User: One arginine on the target, the phosphate transport accessory protein PhoU from an Actinomycetota bacterium, meets two aspartates and a leucine of this 70-residue minibinder. What surrounds it?

Target: MRSVFQDELDSVSQSLVDLTSMVSHSMSQATKAILNCDLNLAQEVIASDERIDEYQHDIDARIIDIIARQQPVASDLRALVTALRMGSDLERMGDLAHHVAKIARLRHPNAAVPAELVQTITEMGLAAVKITDKTGVVIATRDTDMALEVERDDDEIDNLHRQLIGILIEPNWKYGIETAIDLTLLGRYYERYADHAVSISRRVYFLVTGKYAS

Starting binder: DENAVLEAKEPDPDLRKLYRIRGQFFKLYREKNALIANGASEAALQAVYDKKMAVYAKLKALRAEMKARQ

Predicted structure:
């Protein structure tokens, strides 16, 4: 028979998994919006940020209520503190997807992404969605091998970011300073997004093993 | 002005600098358009262009700093 605490912890974990799906969808849609110069889609992503923030605040409120009512100690308390921190990481990831969509809105009707960089940004968006979805599986299953995979998947985003920077620094850059600034921001948004996904996976790894992955 | 708001609340130092640079660029873009609308001299337009290139130099320096930390 399961305890009330374990049932509530499982409910929190499921809510975090649901939040990863919301954030993954948001980044997928933000990437499509910027690649397709789609103002309506960009505005939908921007509007959805409030829903993500509210969902994360509800998770926090439930965790704090569990702590107040059940006064967990040791590993139970560590699990709830870990859940708070993962919720914070996911909220930040949603905020970064929102910023991608804001570039699309700002530049509309003009393309923010030049034709020669479309493939690079497409691949960055796919990699960001992949790392987020895998992070959700890590939260749900506490699979430590998959947590280590998330760290390796970050290498793909790092490589794509280096490709983007390589093009931006060429002396024959022909797309203007505004585009150079916006693409530099865009690359940093995807990099920070992936950093938060890795942070979540490291938190789960530590929760399960008592050790930091190296 | 949106760039100043974003900079003020941004915890990442690289993003803060990028928002400042984008704000400087937009200010110069508006200054250029006002000068053109008022029929300003080629010397006045060149001065704005030089400032724009200084902003671009700041962007390039920031990207080099970011790359060095990889």
């Amino acid at each position: 028979m399961r305890s009330v605490f374990q049932d509530e912890l499982d409910s929190v974990s499921q809510s975090l998994v649901d939040l990863t799906s919301m954030v993954s969808h948001s980044m997928s849609q933000a990437t499509k919006a910027i690649l397709n110069c789609d103002l309506n889609l960009a505005q939908e992503v921007i509007a959805s940020d409030e829903r993500i923030d509210e969902y994360q605040h509800d998770i926090d409120a439930r965790i704090i209520d569990i702590i107040a009512r059940q006064q967990p100690v040791a590993s139970d308390l560590r699990a709830l503190v870990t859940a708070l921190r993962m919720g914070s990481d996911l909220e930040r990831m949603g905020d970064l997807a929102h910023h991608v969509a804001k570039i699309a809105r700002l530049r509309h009707p003009n393309a923010a992404v030049p034709a020669e960089l479309v493939q690079t940004i497409t691949e960055m968006g796919l990699a960001a969605v992949k790392i987020t979805d895998k992070t959700g599986v890590v939260i749900a299953t506490r699979d430590t091998d998959m947590a280590l995979e998330v760290e390796r998947d970050d290498d793909e985003i790092d490589n794509l970011h280096r490709q983007l920077i390589g093009i931006l620094i060429e002396p024959n850059w022909k797309y203007g300073i505004e585009t150079a600034i916006d693409l530099t921001l865009l690359g940093r948004y995807y990099e920070r997004y992936a950093d938060h996904a890795v942070s979540i996976s490291r938190r789960v790894y530590f929760l399960v093993t008592g050790k930091y992955a190296s | 002005d949106e760039n100043a708001v974003l900079e003020a609340k941004e915890p990442d130092p690289d993003l803060r600098k990028l928002y400042r640079i984008r704000g400087q660029f937009f200010k110069l873009y508006r200054e250029k358009n006002a000068l053109i609308a008022n029929g300003a001299s080629e010397a006045a337009l060149q001065a704005v262009y030089d400032k724009k290139m200084a902003v671009y130099a700041k962007l390039k320096a920031l990207r080099a700093e970011m790359k060095a930390r990889q």

Model: That is target R188, paired with binder D12 and D14. Beside it, the binder's second and third helices cover a largely nonpolar strip running through target I177, I181, T184, L185 and Y189. All structures and effects on binding here are computational predictions, with nothing measured.

User: Taking the start as the working design, does L15F make the association less stable?

Model: Yes, it is predicted to be far less stable. Binder L15, early in the second helix, rests against target R188 and Y189. With phenylalanine, the binder has no reliable placement, suggesting that a rigid ring fits poorly there.

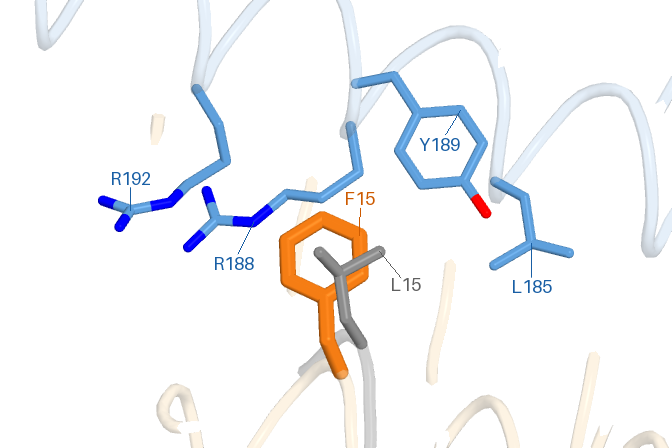
L15F overlaid on the earlier pose near target L185, R188, Y189 and R192, with the old side chain gray, the new one orange and target residues blue. The close-ups each come from a single predicted structure, whose polar contacts are dashed; the text follows the consensus of the predictions, so the two can differ.

User: Is E2Q/P11T/D12Q beneficial, detrimental or neutral?

Model: Strongly detrimental in the prediction, with no dependable pose. Binder E2, in the first helix, pairs with target K102, and loop residue D12 with target R188. Glutamines remove both charges. Binder P11 has no steady contact, but may stiffen the loop. Any of these edits could be responsible.

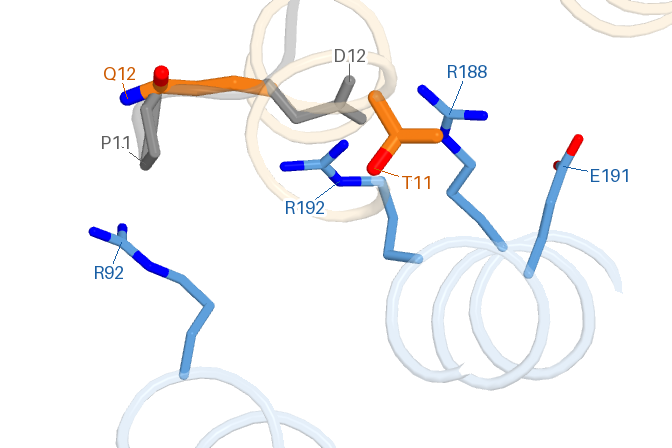
D12Q and P11T overlaid on the earlier pose near target R92, R188, E191 and R192.

User: Does L15W reduce affinity?

Model: Yes, predicted affinity falls sharply, and the placement is again uncertain. Tryptophan is larger still than phenylalanine, so both results suggest that the space by target R188 and Y189 suits a compact side chain.

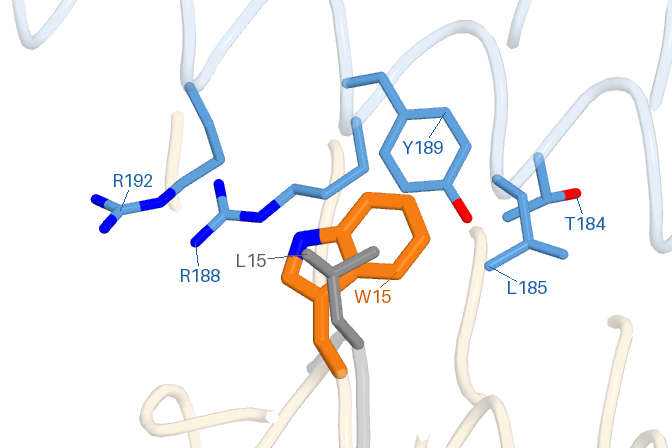
L15W overlaid on the earlier pose near target T184, L185, R188, Y189 and R192.

User: Does L15F/R22V retain less affinity than the working design?

Model: Yes, far less is predicted. Binder R22, midway along the second helix, normally lies across target I181 and L185 and forms a salt bridge with D182. The variant docks differently, with F15 against target V81 and R85, and V22 against target I67 and L77. L15F is already damaging alone, so the valine's share is unclear.

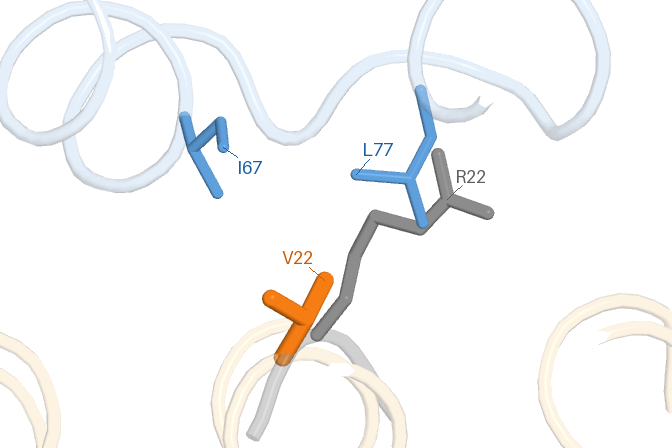
R22V near target I67 and L77, with the old binder overlaid on the variant's pose.

User: Does M66E destabilize the association?

Model: Yes, greatly, according to the prediction. Binder M66, late in the third helix, only grazes target R188. Glutamate reaches target H161 and forms a salt bridge with R188, but also sits near the negative E191. Meanwhile binder D12 gives up R188, and both D12 and D14 pair with target R192. Repulsion and competition for R188 may outweigh the new bridges.

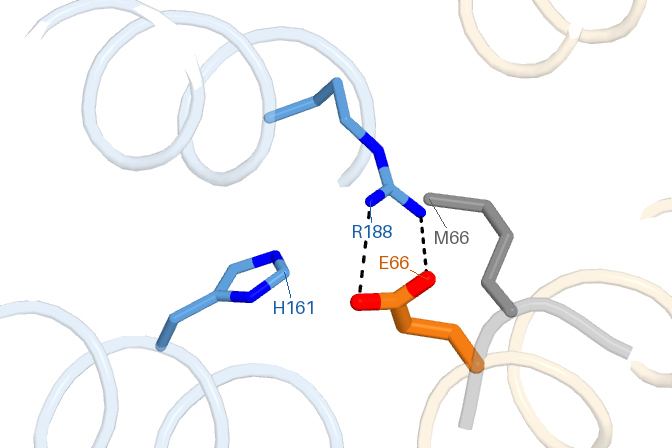
M66E near target H161 and R188.

User: Which label fits E2D/K67V: beneficial, detrimental or neutral?

Model: Detrimental, by a wide predicted margin, and no pose is convincing. Aspartate keeps binder E2's charge but has less reach toward target K102. Binder K67, at the end of the third helix, only brushes target I169, and valine is a poor helix former. Their effects cannot be separated.

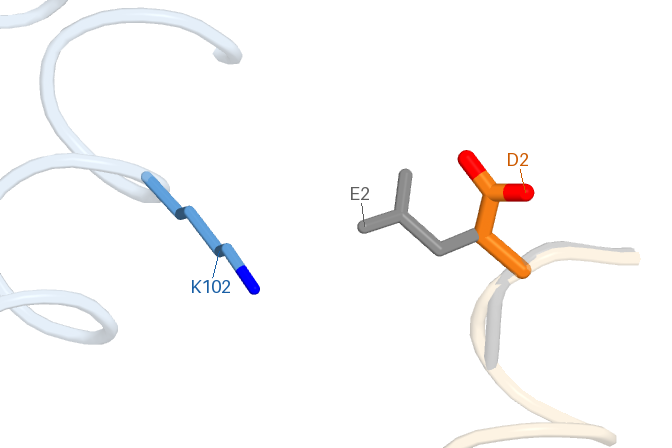
E2D near target K102.

User: Does E2R/Y19K/K67D lower affinity?

Model: Yes, the predicted drop is large, with no settled placement. E2R puts a positive charge where the binder meets target K102. Y19K removes a second-helix ring that covers target L185 and Y189 and hydrogen bonds to the latter. K67D brings an acid near nonpolar target I169. Each is a plausible liability.

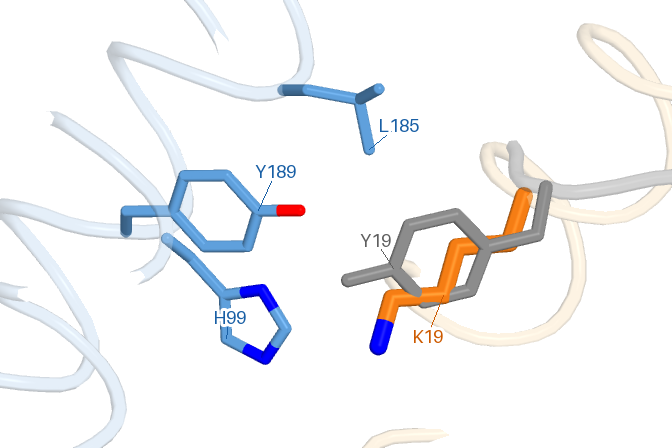
Y19K near target H99, L185 and Y189.

User: Does F26R/K67L hold less affinity than the working design?

Model: No, it is predicted to hold more, and becomes the working design. In the second helix, R26 keeps the phenylalanine's contact with target L106 but loses the one with E178, so no salt bridge there explains the gain. Binder L67 trades a faint touch on target I169 for packing against R162, where removing lysine's charge may ease repulsion. Binder R63 loses its hydrogen bond to the backbone of target L168. Neither edit can take sole credit.

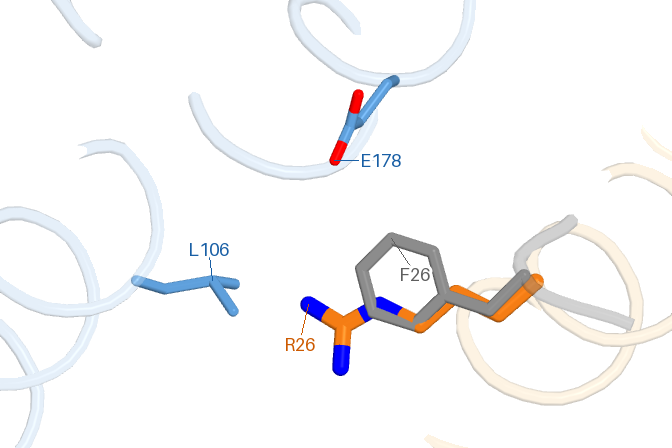
F26R near target L106 and E178.

User: Does D12S/D14S/L18I make the complex less stable?

Model: Yes, much less stable in the prediction, which cannot place the binder with confidence. Binder D12 now pairs with target R188 and R192, and D14 with R188, and serines cannot supply those charges. Isoleucine also reshapes second-helix position 18, which lies on target T184 and L185. Charge loss is a likely contributor, though it is not isolated.

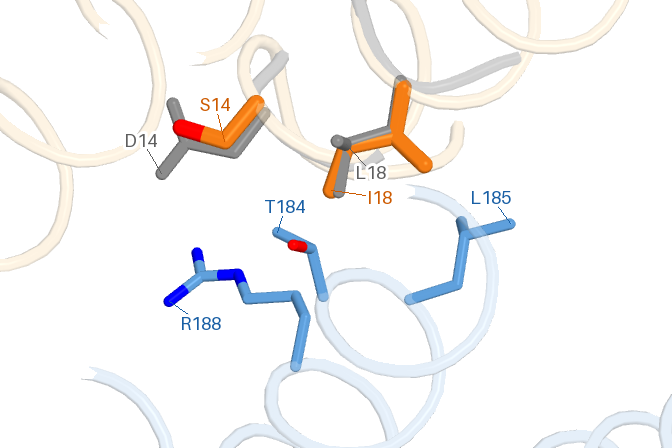
L18I and D14S overlaid on the earlier pose near target T184, L185 and R188.

User: Would you call R63E beneficial, detrimental or neutral?

Model: Beneficial, as predicted, and it is carried forward. Binder R63, in the third helix, lies against target I165, L168 and T184. Glutamate keeps I165 and T184, exchanges L168 for I169, and hydrogen bonds to T184, although binder Y19 loses its packing with target Y189. The shorter side chain seems well placed to accept a bond from the threonine hydroxyl.

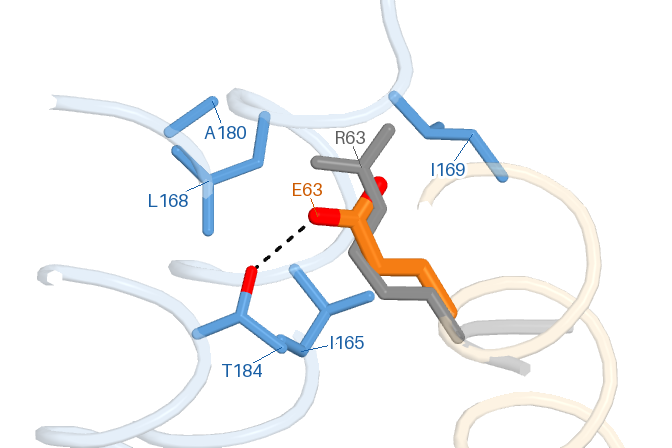
R63E near target I165, L168, I169, A180 and T184.

User: Does E10L/D14P/E63R reduce affinity?

Model: Yes, severely in the prediction, leaving no trustworthy pose. Binder loop residue E10 loses the charge that pairs with target R92. Proline removes binder D14's charge beside target R188 and constrains the start of the second helix. E63R undoes the previous gain, though earlier designs dock with that arginine, so the other edits probably contribute.

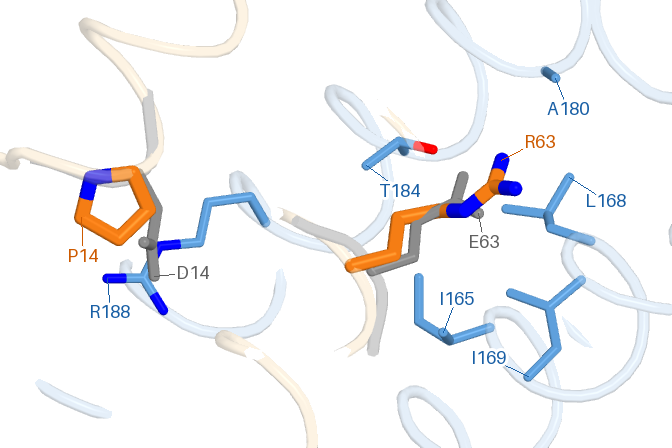
E63R and D14P near target I165, L168, I169, A180, T184 and R188.

User: Does K52L/Y56F/A64M retain less affinity than the working design?

Model: No, it has more predicted affinity and takes over as the working design. All three sit in the binder's third helix. L52, like the lysine, barely reaches target I177. F56 keeps the tyrosine's contact with I177 and adds target W173, while M64 settles against target I169, which alanine only skims. Binder Y19 regains its packing with target Y189, and E63 loses target I165. Better nonpolar coverage probably helps, but the credit belongs to the set.

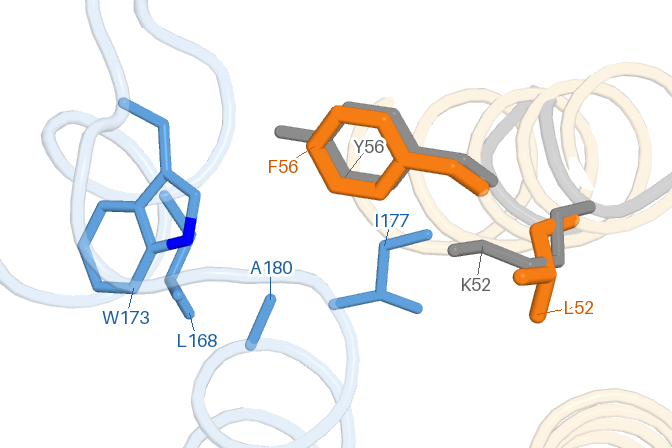
Y56F and K52L near target L168, W173, I177 and A180.

User: Does L59K make the association less stable?

Model: Yes, the predicted loss is large. Binder L59, in the middle of the third helix, nestles against target A180, I181 and T184. Lysine keeps the first two and loses T184. New hydrogen bonds from binder K60 to the backbone of target I169 and from binder Q70 to target R162 do not compensate. Placing a charge in this nonpolar patch is the likely cost.

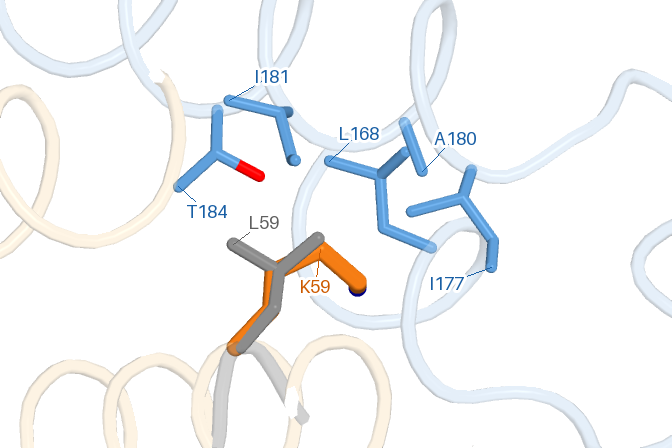
L59K near target L168, I177, A180, I181 and T184.

User: Beneficial, detrimental or neutral for R22H/L52N?

Model: Predicted to be heavily detrimental. Binder H22 still touches target I181 and L185, but the salt bridge to D182 becomes a hydrogen bond. N52 remains marginal at target I177. Farther away, binder D12 and D14 both lose their bridges to target R188, with D14 turning to R192, and binder L18 slips from target T184 to R188. Weaker charge pairing may explain the result, though asparagine could also unsettle the third helix.

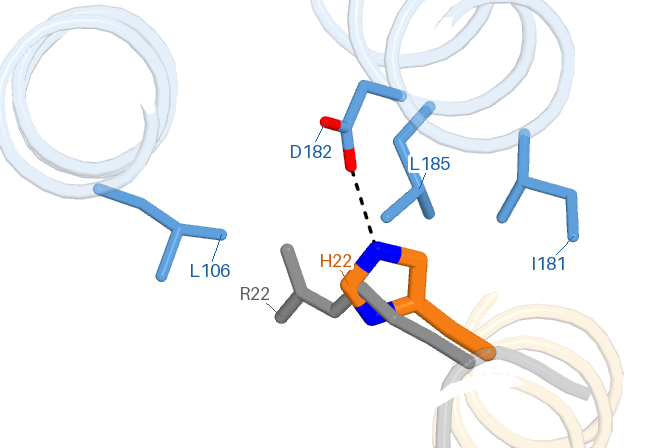
R22H near target L106, I181, D182 and L185.

User: Does D12Y cut the binder's affinity?

Model: Yes, predicted affinity falls, though less steeply than in the last variant. The loop aspartate bridges target R188 and R192, whereas tyrosine leans on R192 and hydrogen bonds to target H196. Binder D14 picks up a bridge to R192, and Y19 loses its packing with target Y189. A neutral ring appears to be an incomplete substitute for an acid between two arginines.

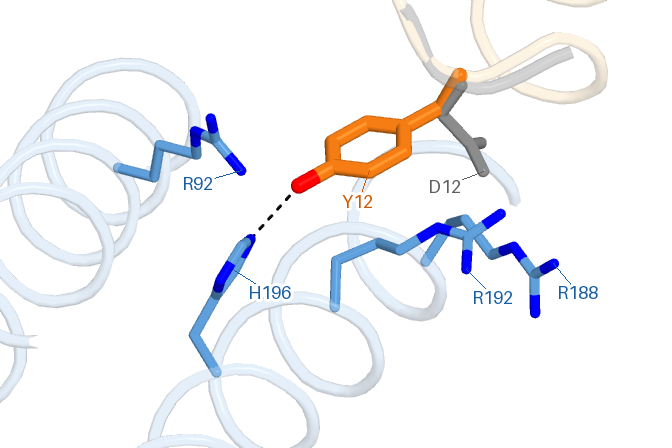
D12Y near target R92, R188, R192 and H196.

User: Does L18F keep less affinity than the working design?

Model: Yes, it is predicted to keep less. Phenylalanine touches target T184 and L185 just as leucine does, so the local contacts don't explain the loss. Elsewhere, binder E63 regains target I165, while binder Q70 loses its hydrogen bond to target H161 and its contact with R162. The larger ring may shift the binder slightly.

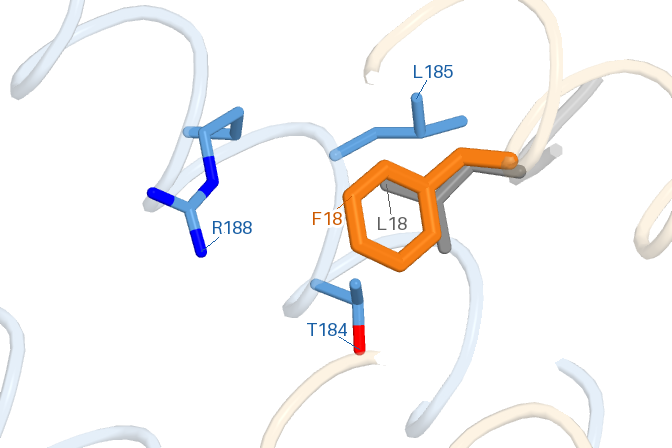
L18F near target T184, L185 and R188.

User: Which design comes out best overall?

Model: The one carrying F26R/K52L/Y56F/R63E/A64M/K67L. Its modelled interface is confident, and it is predicted to bind far better than the start.

Final binder: DENAVLEAKEPDPDLRKLYRIRGQFRKLYREKNALIANGASEAALQAVYDKLMAVFAKLKALEMEMLARQ

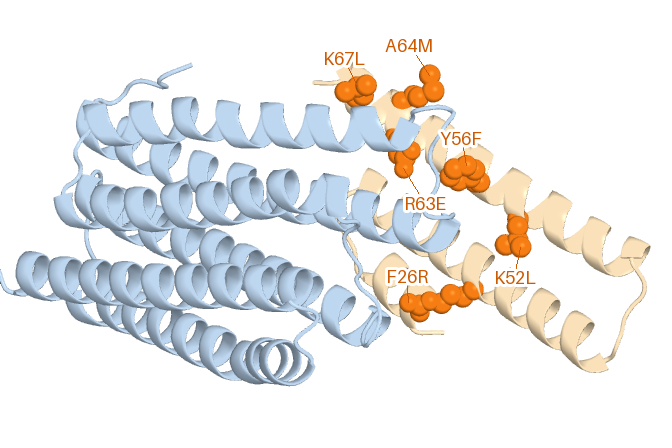
The whole final complex, with the target pale blue, the binder pale orange and side chains that differ from the start as orange spheres.

User: What does this target want from a binder?

Model: The predictions favor a nonpolar core with well-placed charges around it. Leucines at binder 15, 18 and 59 cover the strip from target A180 to Y189, alongside Y19, I21 and F25. Acids at binder 12 and 14 meet target R188, with D12 also reaching R192. Binder R22 pairs with target D182, and E63 hydrogen bonds to target T184.

At the edges, the predictions favor nonpolar F56, M64 and L67 on the binder, facing target W173 and I177, I169, and R162 and I165 respectively. These arrive in combinations with R26 and L52, so their individual worth is uncertain.

They disfavor aromatic rings at binder 12, 15 and 18, lysine at 59, and glutamate at 66 beside target E191. Variants that replace binder E2, D14, Y19 or R22 also fare poorly, though always with other edits present, so keeping those residues is the cautious choice.